The starting design was a helical minibinder of 94 residues, modelled with its first and third helices resting against a largely helical face of a bacterial DUF2249 domain-containing protein.

Target sequence: MNFQKPTGAIYDVRRLPSERKQSAVLSMFDGLRPSQTFTVVLDFDPDKLKRQFEAFFAGEHIWVCLKPGPPEWLIEIARPQSAR

Starting binder sequence: MLAVWKVLAAEDEVIEALKKAGASEKTLNEVRKEFFRKALKTVVEIARRDRSKETIEKLKNIAAYLMEEYGDELGDEFGDSKPKEAEEVKKILN

In silico complex, binder last:
Amino acid sequence: MNFQKPTGAIYDVRRLPSERKQSAVLSMFDGLRPSQTFTVVLDFDPDKLKRQFEAFFAGEHIWVCLKPGPPEWLIEIARPQSAR
Amino acid sequence: MLAVWKVLAAEDEVIEALKKAGASEKTLNEVRKEFFRKALKTVVEIARRDRSKETIEKLKNIAAYLMEEYGDELGDEFGDSKPKEAEEVKKILN
């Protein structure tokens, strides 16, 4: 079934405490291998989170807004294929 | 770079715990300043260990983010002066 932890996993952080939402996204990203992706469902404007990825992981991440909010954003986050 | 991001993630958790414990806004801001200094020190430590162009360029991006983010949140708490750690970061990344 594609609805429960699908390939390219979908994670919903809306029910996490606010102080743990960004940390949860980072943990999911940290676990990605090259070319892997996941999608997060956010209930907050992702601008700050996007700026963190740009600052900390430039060239090491892909960010695709699949659905702009409000009230919900769907963001695909991936690691590019490694040249190594 | 993950090490620096982890400092910021730890700050979010500590700040929330202190709010639940009833800490004053003054106390919260002192803790935020401490985490800012820790993040900058972490940048310096990485820069000392890895002088590769790729790493230094990434650290410049991180430093710029930190200066902007904490300037927005703590501007009044530092007054017109910046922490010594901020100047050290500029020096080692130059």
């Amino acid at each position: 079934m594609n609805f429960q932890k699908p390939t390219g996993a979908i994670y919903d952080v809306r029910r996490l405490p606010s102080e743990r939402k960004q940390s949860a996204v980072l943990s999911m990203f940290d676990g990605l291998r090259p070319s892997q992706t996941f999608t997060v469902v956010l209930d907050f404007d992702p601008d700050k989170l996007k700026r963190q990825f740009e600052a900390f992981f430039a060239g090491e991440h892909i960010w695709v807004c699949l659905k702009p909010g409000p009230p919900e954003w769907l963001i695909e986050i991936a690691r590019p294929q490694s040249a190594r | 770079m993950l090490a620096v991001w982890k400092v910021l993630a730890a700050e979010d958790e500590v700040i929330e715990a202190l709010k639940k414990a009833g800490a004053s806004e003054k106390t919260l801001n002192e803790v935020r300043k401490e985490f800012f200094r820790k993040a900058l020190k972490t940048v310096v430590e990485i820069a000392r260990r890895d002088r590769s162009k790729e790493t230094i360029e990434k650290l410049k991006n991180i430093a710029a983010y930190l200066m902007e983010e904490y300037g927005d949140e703590l501007g009044d708490e530092f007054g017109d002066s910046k922490p010594k750690e901020a100047e050290e970061v500029k020096k080692i990344l130059n």

All structures, and all judgements of whether an edit raised, lowered or preserved binding, were computed rather than measured.

The binder's V4, W5, L8, I62 and Y65 gathered around the target's F56 in a hydrophobic cluster, and Y65 also hydrogen-bonded to the target's Q52. Salt bridges joined binder K58 to target E60, and binder E69 and E73 to target K48, with E69 also reaching target R51. The binder's acidic D12 and E16 lay against the target's likewise acidic E19. Each mutant was made from, and compared with, the best design so far, called the parent sequence.

## Mutant 1: E54R

On this prediction, E54R would make binding essentially no different. The glutamate, in helix 3, had no lasting contact with the target, and the arginine only grazed the target's E60, apparently too loosely to profit from the opposite charge. Binder D12 also lost its packing against target E19. The edit was not kept.

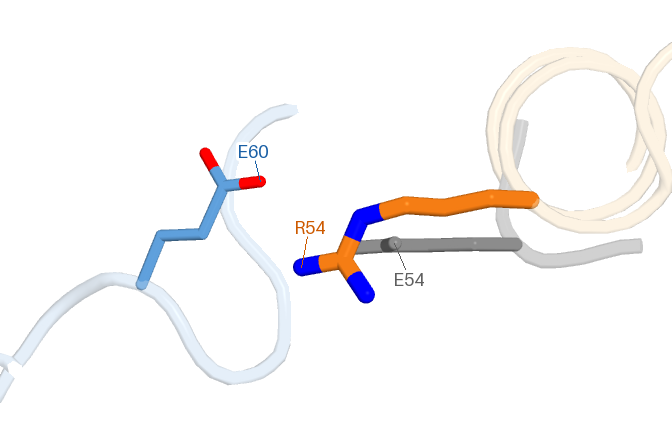
E54R is shown near target E60, with the old side chain in gray, the new one in orange and the target residue in blue. The close-ups each come from a single predicted structure, whose polar contacts are dashed; the description keeps to bonds found in a majority of the models.

## Mutant 2: N61F and I62L

Introducing N61F and I62L was predicted to lower binding sharply. In helix 3, N61 had rested on the target's A55 and I62 on its F56. The mutant could not be placed reliably on the target. A phenyl ring may have crowded this closely fitted patch, but the effects of the edits could not be separated, and both were discarded.

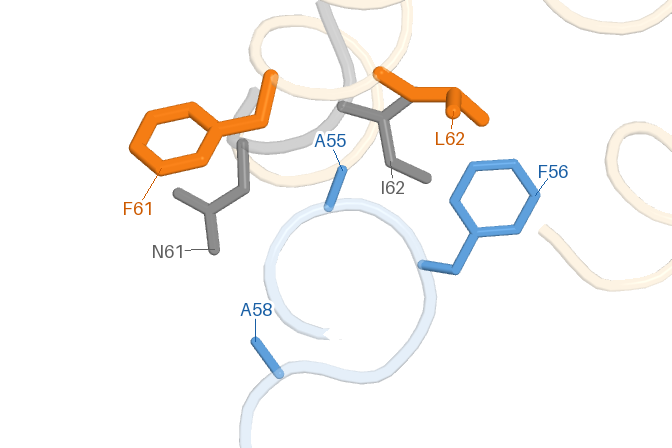
N61F and I62L are shown with target A55, F56 and A58.

## Mutant 3: E13I

With E13I, the binder was expected to bind more tightly. The helix 1 glutamate had only brushed the target's R20, whereas isoleucine packed against it. Arginine has a hydrocarbon stem beneath its charged tip, which may explain why a nonpolar neighbour suited it. Binder W5 gained contact with target S27 and D30 while leaving Q52, and binder L2 came away from target L26. This mutant became the parent sequence.

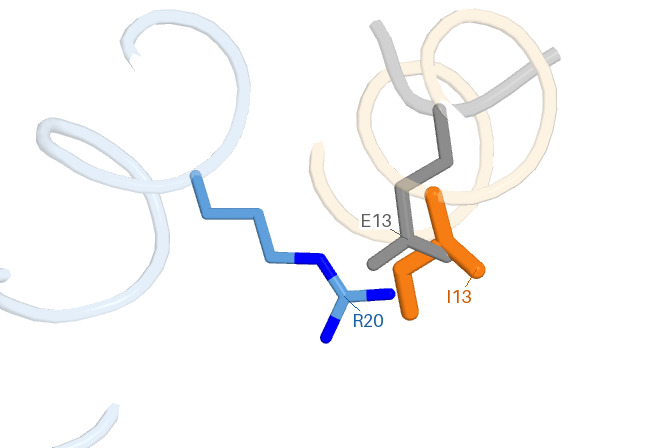
E13I is shown with target R20.

## Mutant 4: A9Y and D12E

On this prediction, A9Y with D12E would make binding weaker. In helix 1, the tyrosine packed against the target's S23, which alanine had scarcely reached. The longer acid at position 12, however, left the target's E19 and only skimmed its Q22 and K48, while binder W5 lost target S27 and D30. The losses seemed to outweigh the gain, though neither edit could be blamed alone. Neither was kept.

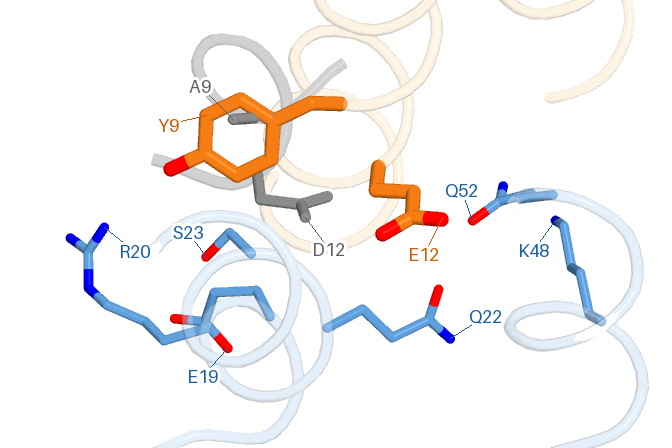
A9Y and D12E are shown with target E19, R20, Q22, S23, K48 and Q52.

## Mutant 5: W5Q

Introducing W5Q was predicted to lower binding. The tryptophan had spread from helix 1 across the target's L26, S27, D30, F56 and F57, and glutamine retained only L26 and F56. A new salt bridge between binder E68 and target R51 apparently did not make up for the surface that the smaller, neutral side chain left uncovered. The parent sequence stood.

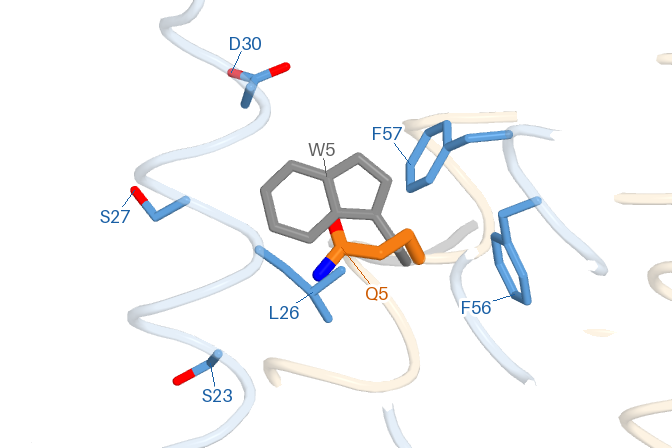
W5Q is shown with target S23, L26, S27, D30, F56 and F57.

## Mutant 6: K58F

With K58F, the binder was expected to bind less tightly. The helix 3 lysine had formed a salt bridge with the target's E60, and phenylalanine exchanged this for packing on the target's F56. The charge pair was probably worth more than further hydrophobic contact with an already well-covered ring, and K58 was retained.

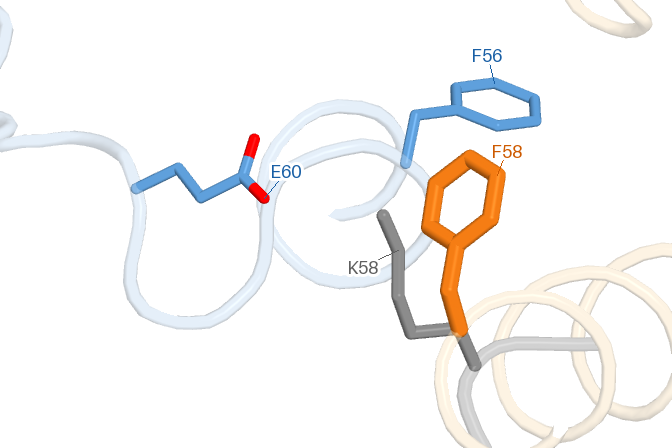
K58F is shown with target F56 and E60.

## Mutant 7: W5R

On this prediction, W5R would make binding stronger. Arginine gave up much of the tryptophan's packing but stayed against the target's F56 and formed a salt bridge with its D30. Since glutamine had also kept F56, the charge pair was the likely advantage. Elsewhere, binder E69 gained packing on target K48, and binder Y65 left target F56. The new parent sequence carried E13I and W5R.

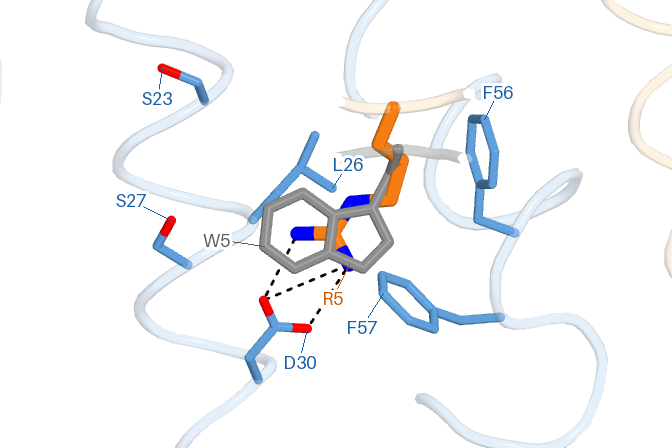
W5R is shown with target S23, L26, S27, D30, F56 and F57.

## Mutant 8: A9P and I13K

Introducing A9P and I13K was predicted to lower binding greatly. In the parent sequence, A9 lightly touched the target's S23 and I13 now rested on its E19. No dependable complex emerged for the mutant. Proline lacks the backbone hydrogen-bond donor that a helix needs and may have distorted helix 1, though the lysine could also have contributed. Both edits were dropped.

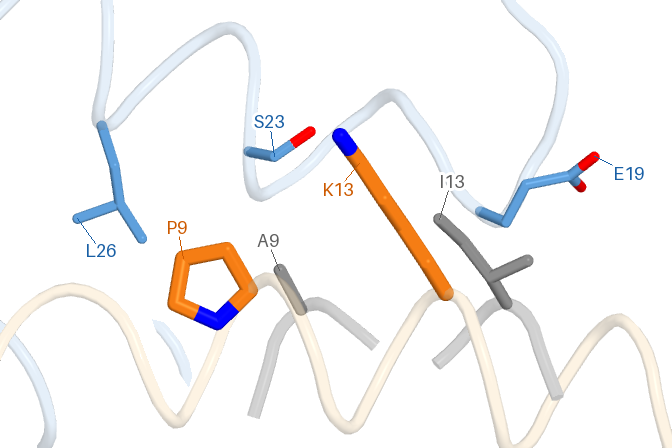
A9P and I13K are shown with target E19, S23 and L26.

## Mutant 9: V4W

With V4W, the binder was expected to bind far less tightly. The helix 1 valine had fitted against the target's F56, and with tryptophan the binder's placement became uncertain. Both residues are hydrophobic, so the likely difficulty was the bulk of the indole ring in a crowded cluster. V4 was retained.

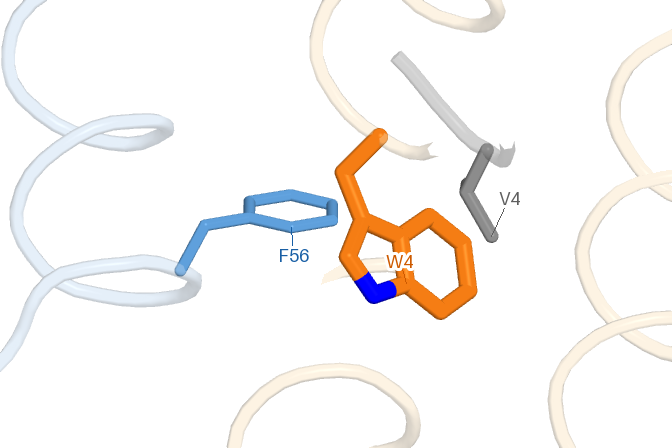
V4W is shown with target F56.

## Mutant 10: R5E

On this prediction, R5E would make binding much weaker. Glutamate still lay against the target's F56, but the salt bridge to its D30 was gone. Binder Y65 regained target F56 while losing its hydrogen bond to target Q52. The reversal supported the inference that charge mattered at position 5, where an acid would tend to repel D30. The arginine stayed.

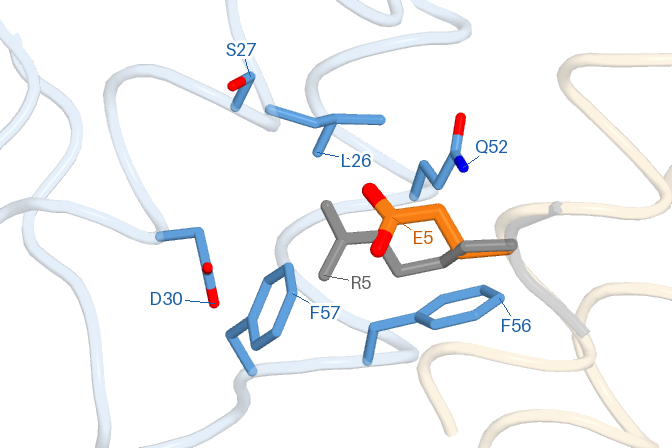
R5E is shown with target L26, S27, D30, Q52, F56 and F57.

## Mutant 11: Y65Q

Introducing Y65Q was predicted to lower binding severely. From helix 3, the tyrosine had lain across the target's R51, Q52 and A55 and hydrogen-bonded to Q52. The mutant gave no trustworthy bound structure. Glutamine can also form hydrogen bonds, so the ring's reach and broad surface were probably what it lacked. Y65 was retained.

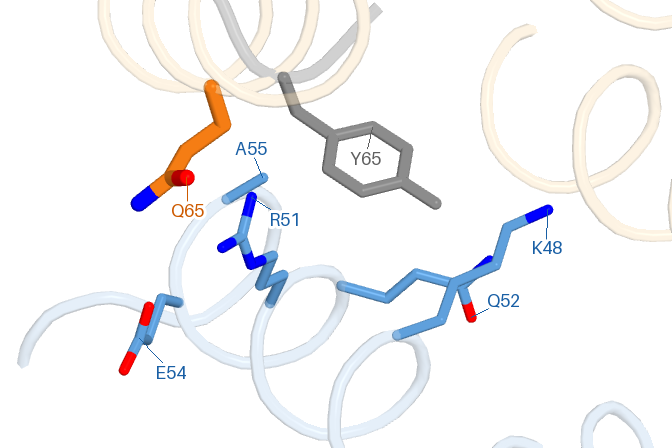
Y65Q is shown with target K48, R51, Q52, E54 and A55.

## Mutant 12: R5Y and L8P

With R5Y and L8P, the binder was expected to bind far less tightly. Both original residues had packed against the target's F56, and R5 had paired with its D30. How the mutant would sit was unresolved. Losing the positive charge, losing the leucine or bending helix 1 with proline could each have contributed. Neither edit was kept.

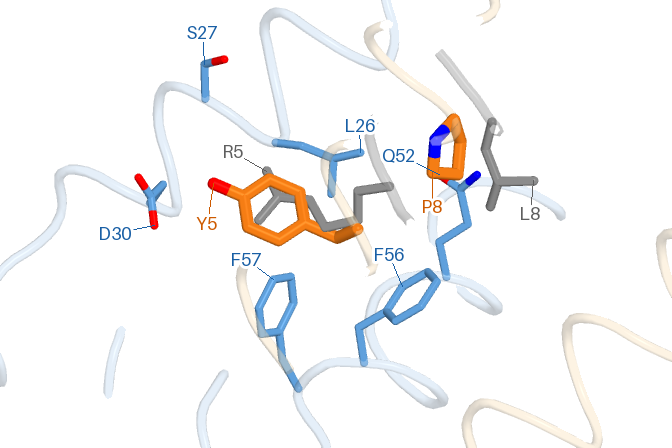
R5Y and L8P are shown with target L26, S27, D30, Q52, F56 and F57.

## Mutant 13: E54R and D72R

On this prediction, E54R with D72R would make binding stronger. Neither helix 3 acid had engaged the target consistently. R54 now formed a salt bridge with the target's E60, while R72 lay near the target's R51, a like-charge approach that did not explain a gain. The bridge plausibly helped, but E54R alone had made little difference in the starting design, so neither edit could take sole credit. Both entered the parent sequence.

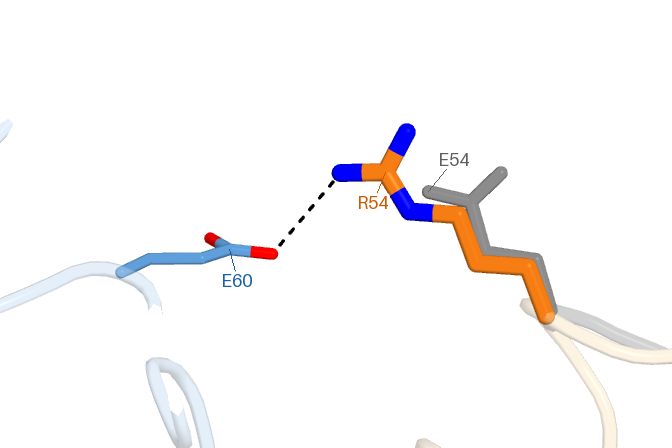
E54R is shown with target E60.

## Mutant 14: E73Y

Introducing E73Y was predicted to leave binding about as it was. In this parent sequence, E73 in helix 3 made only glancing contact with the target's K48, and tyrosine did the same, suggesting a tolerant position at the rim. Binder I13 gained packing on target E19 without clear benefit. The edit was not carried forward.

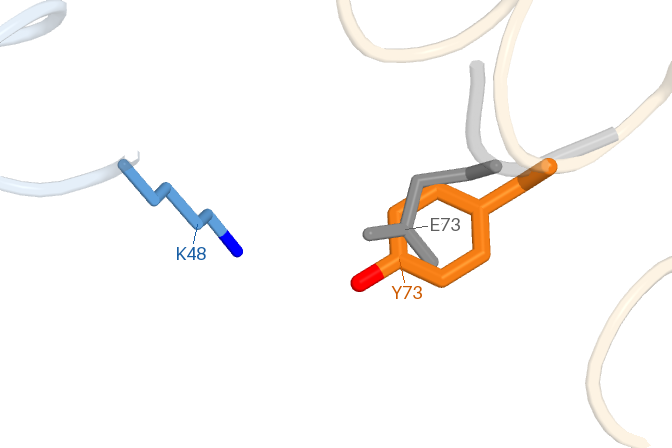
E73Y is shown with target K48.

## Mutant 15: I62V

With I62V, the binder was expected to bind about as tightly. Valine is a carbon smaller than isoleucine but similarly branched, and it still reached the target's F56 from helix 3. The extra carbon therefore seemed dispensable. The parent sequence was unchanged.

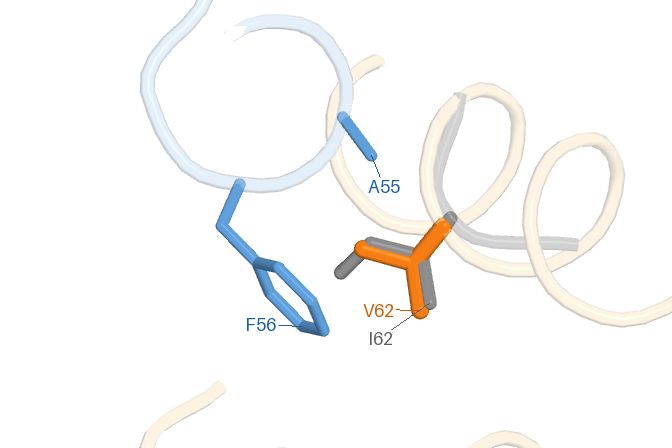
I62V is shown with target A55 and F56.

## Mutant 16: I13D

On this prediction, I13D would make binding much weaker. The isoleucine by now only brushed the target's E19 and R20. Aspartate formed a salt bridge with R20, while binder D12 lost its packing on E19, so the contacts hardly explained so large a fall. Aspartate is a poor helix former, and another acid among binder D12, binder E16 and target E19 may have added repulsion, consistent with the earlier gain from E13I. The edit was discarded.

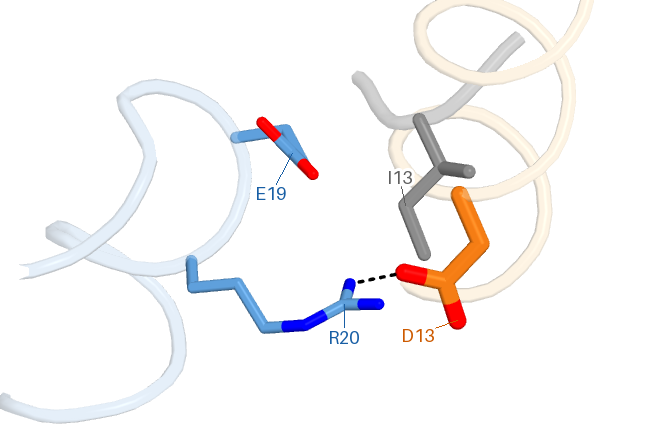
I13D is shown with target E19 and R20.

## The final design

The best design was mutant 13, which carried W5R, E13I, E54R and D72R. Its interface was modelled with confidence, and its predicted binding was far better than that of the starting design.

Final binder sequence: MLAVRKVLAAEDIVIEALKKAGASEKTLNEVRKEFFRKALKTVVEIARRDRSKRTIEKLKNIAAYLMEEYGRELGDEFGDSKPKEAEEVKKILN

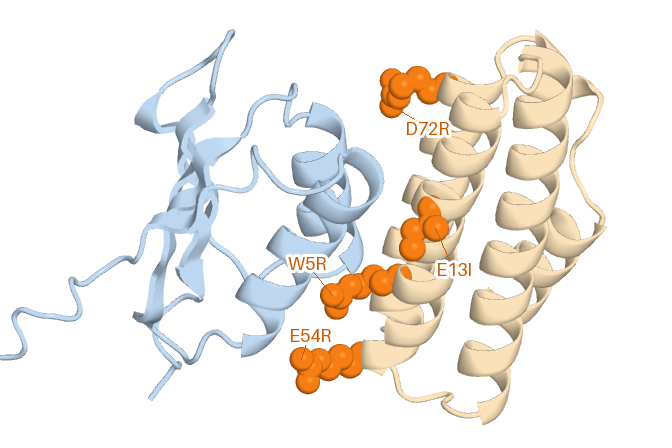
The whole final complex is shown with the target in pale blue, the binder in pale orange and the side chains that differ from the start as orange spheres.

Against this target, the predictions favored a binder that surrounded the target's F56 with aliphatic side chains: a small valine at position 4, leucine at 8, and isoleucine or valine at 62. They also favored tyrosine at 65, covering the target's R51, Q52 and A55. Around this core, they preferred positive residues facing the target's acids, with arginine at 5 for D30 and lysine at 58 for E60. Arginine at 54 also reached E60, though a gain appeared only alongside arginine at 72, and binder E69 remained paired with target R51. Position 13 did best with nonpolar isoleucine.

The predictions disfavored acids at binder positions 5 and 13, a bulky ring at 4, phenylalanine at 58, and glutamine at 5 or 65. Proline within helix 1 and phenylalanine at 61 also appeared best avoided, although each was tried only alongside another edit.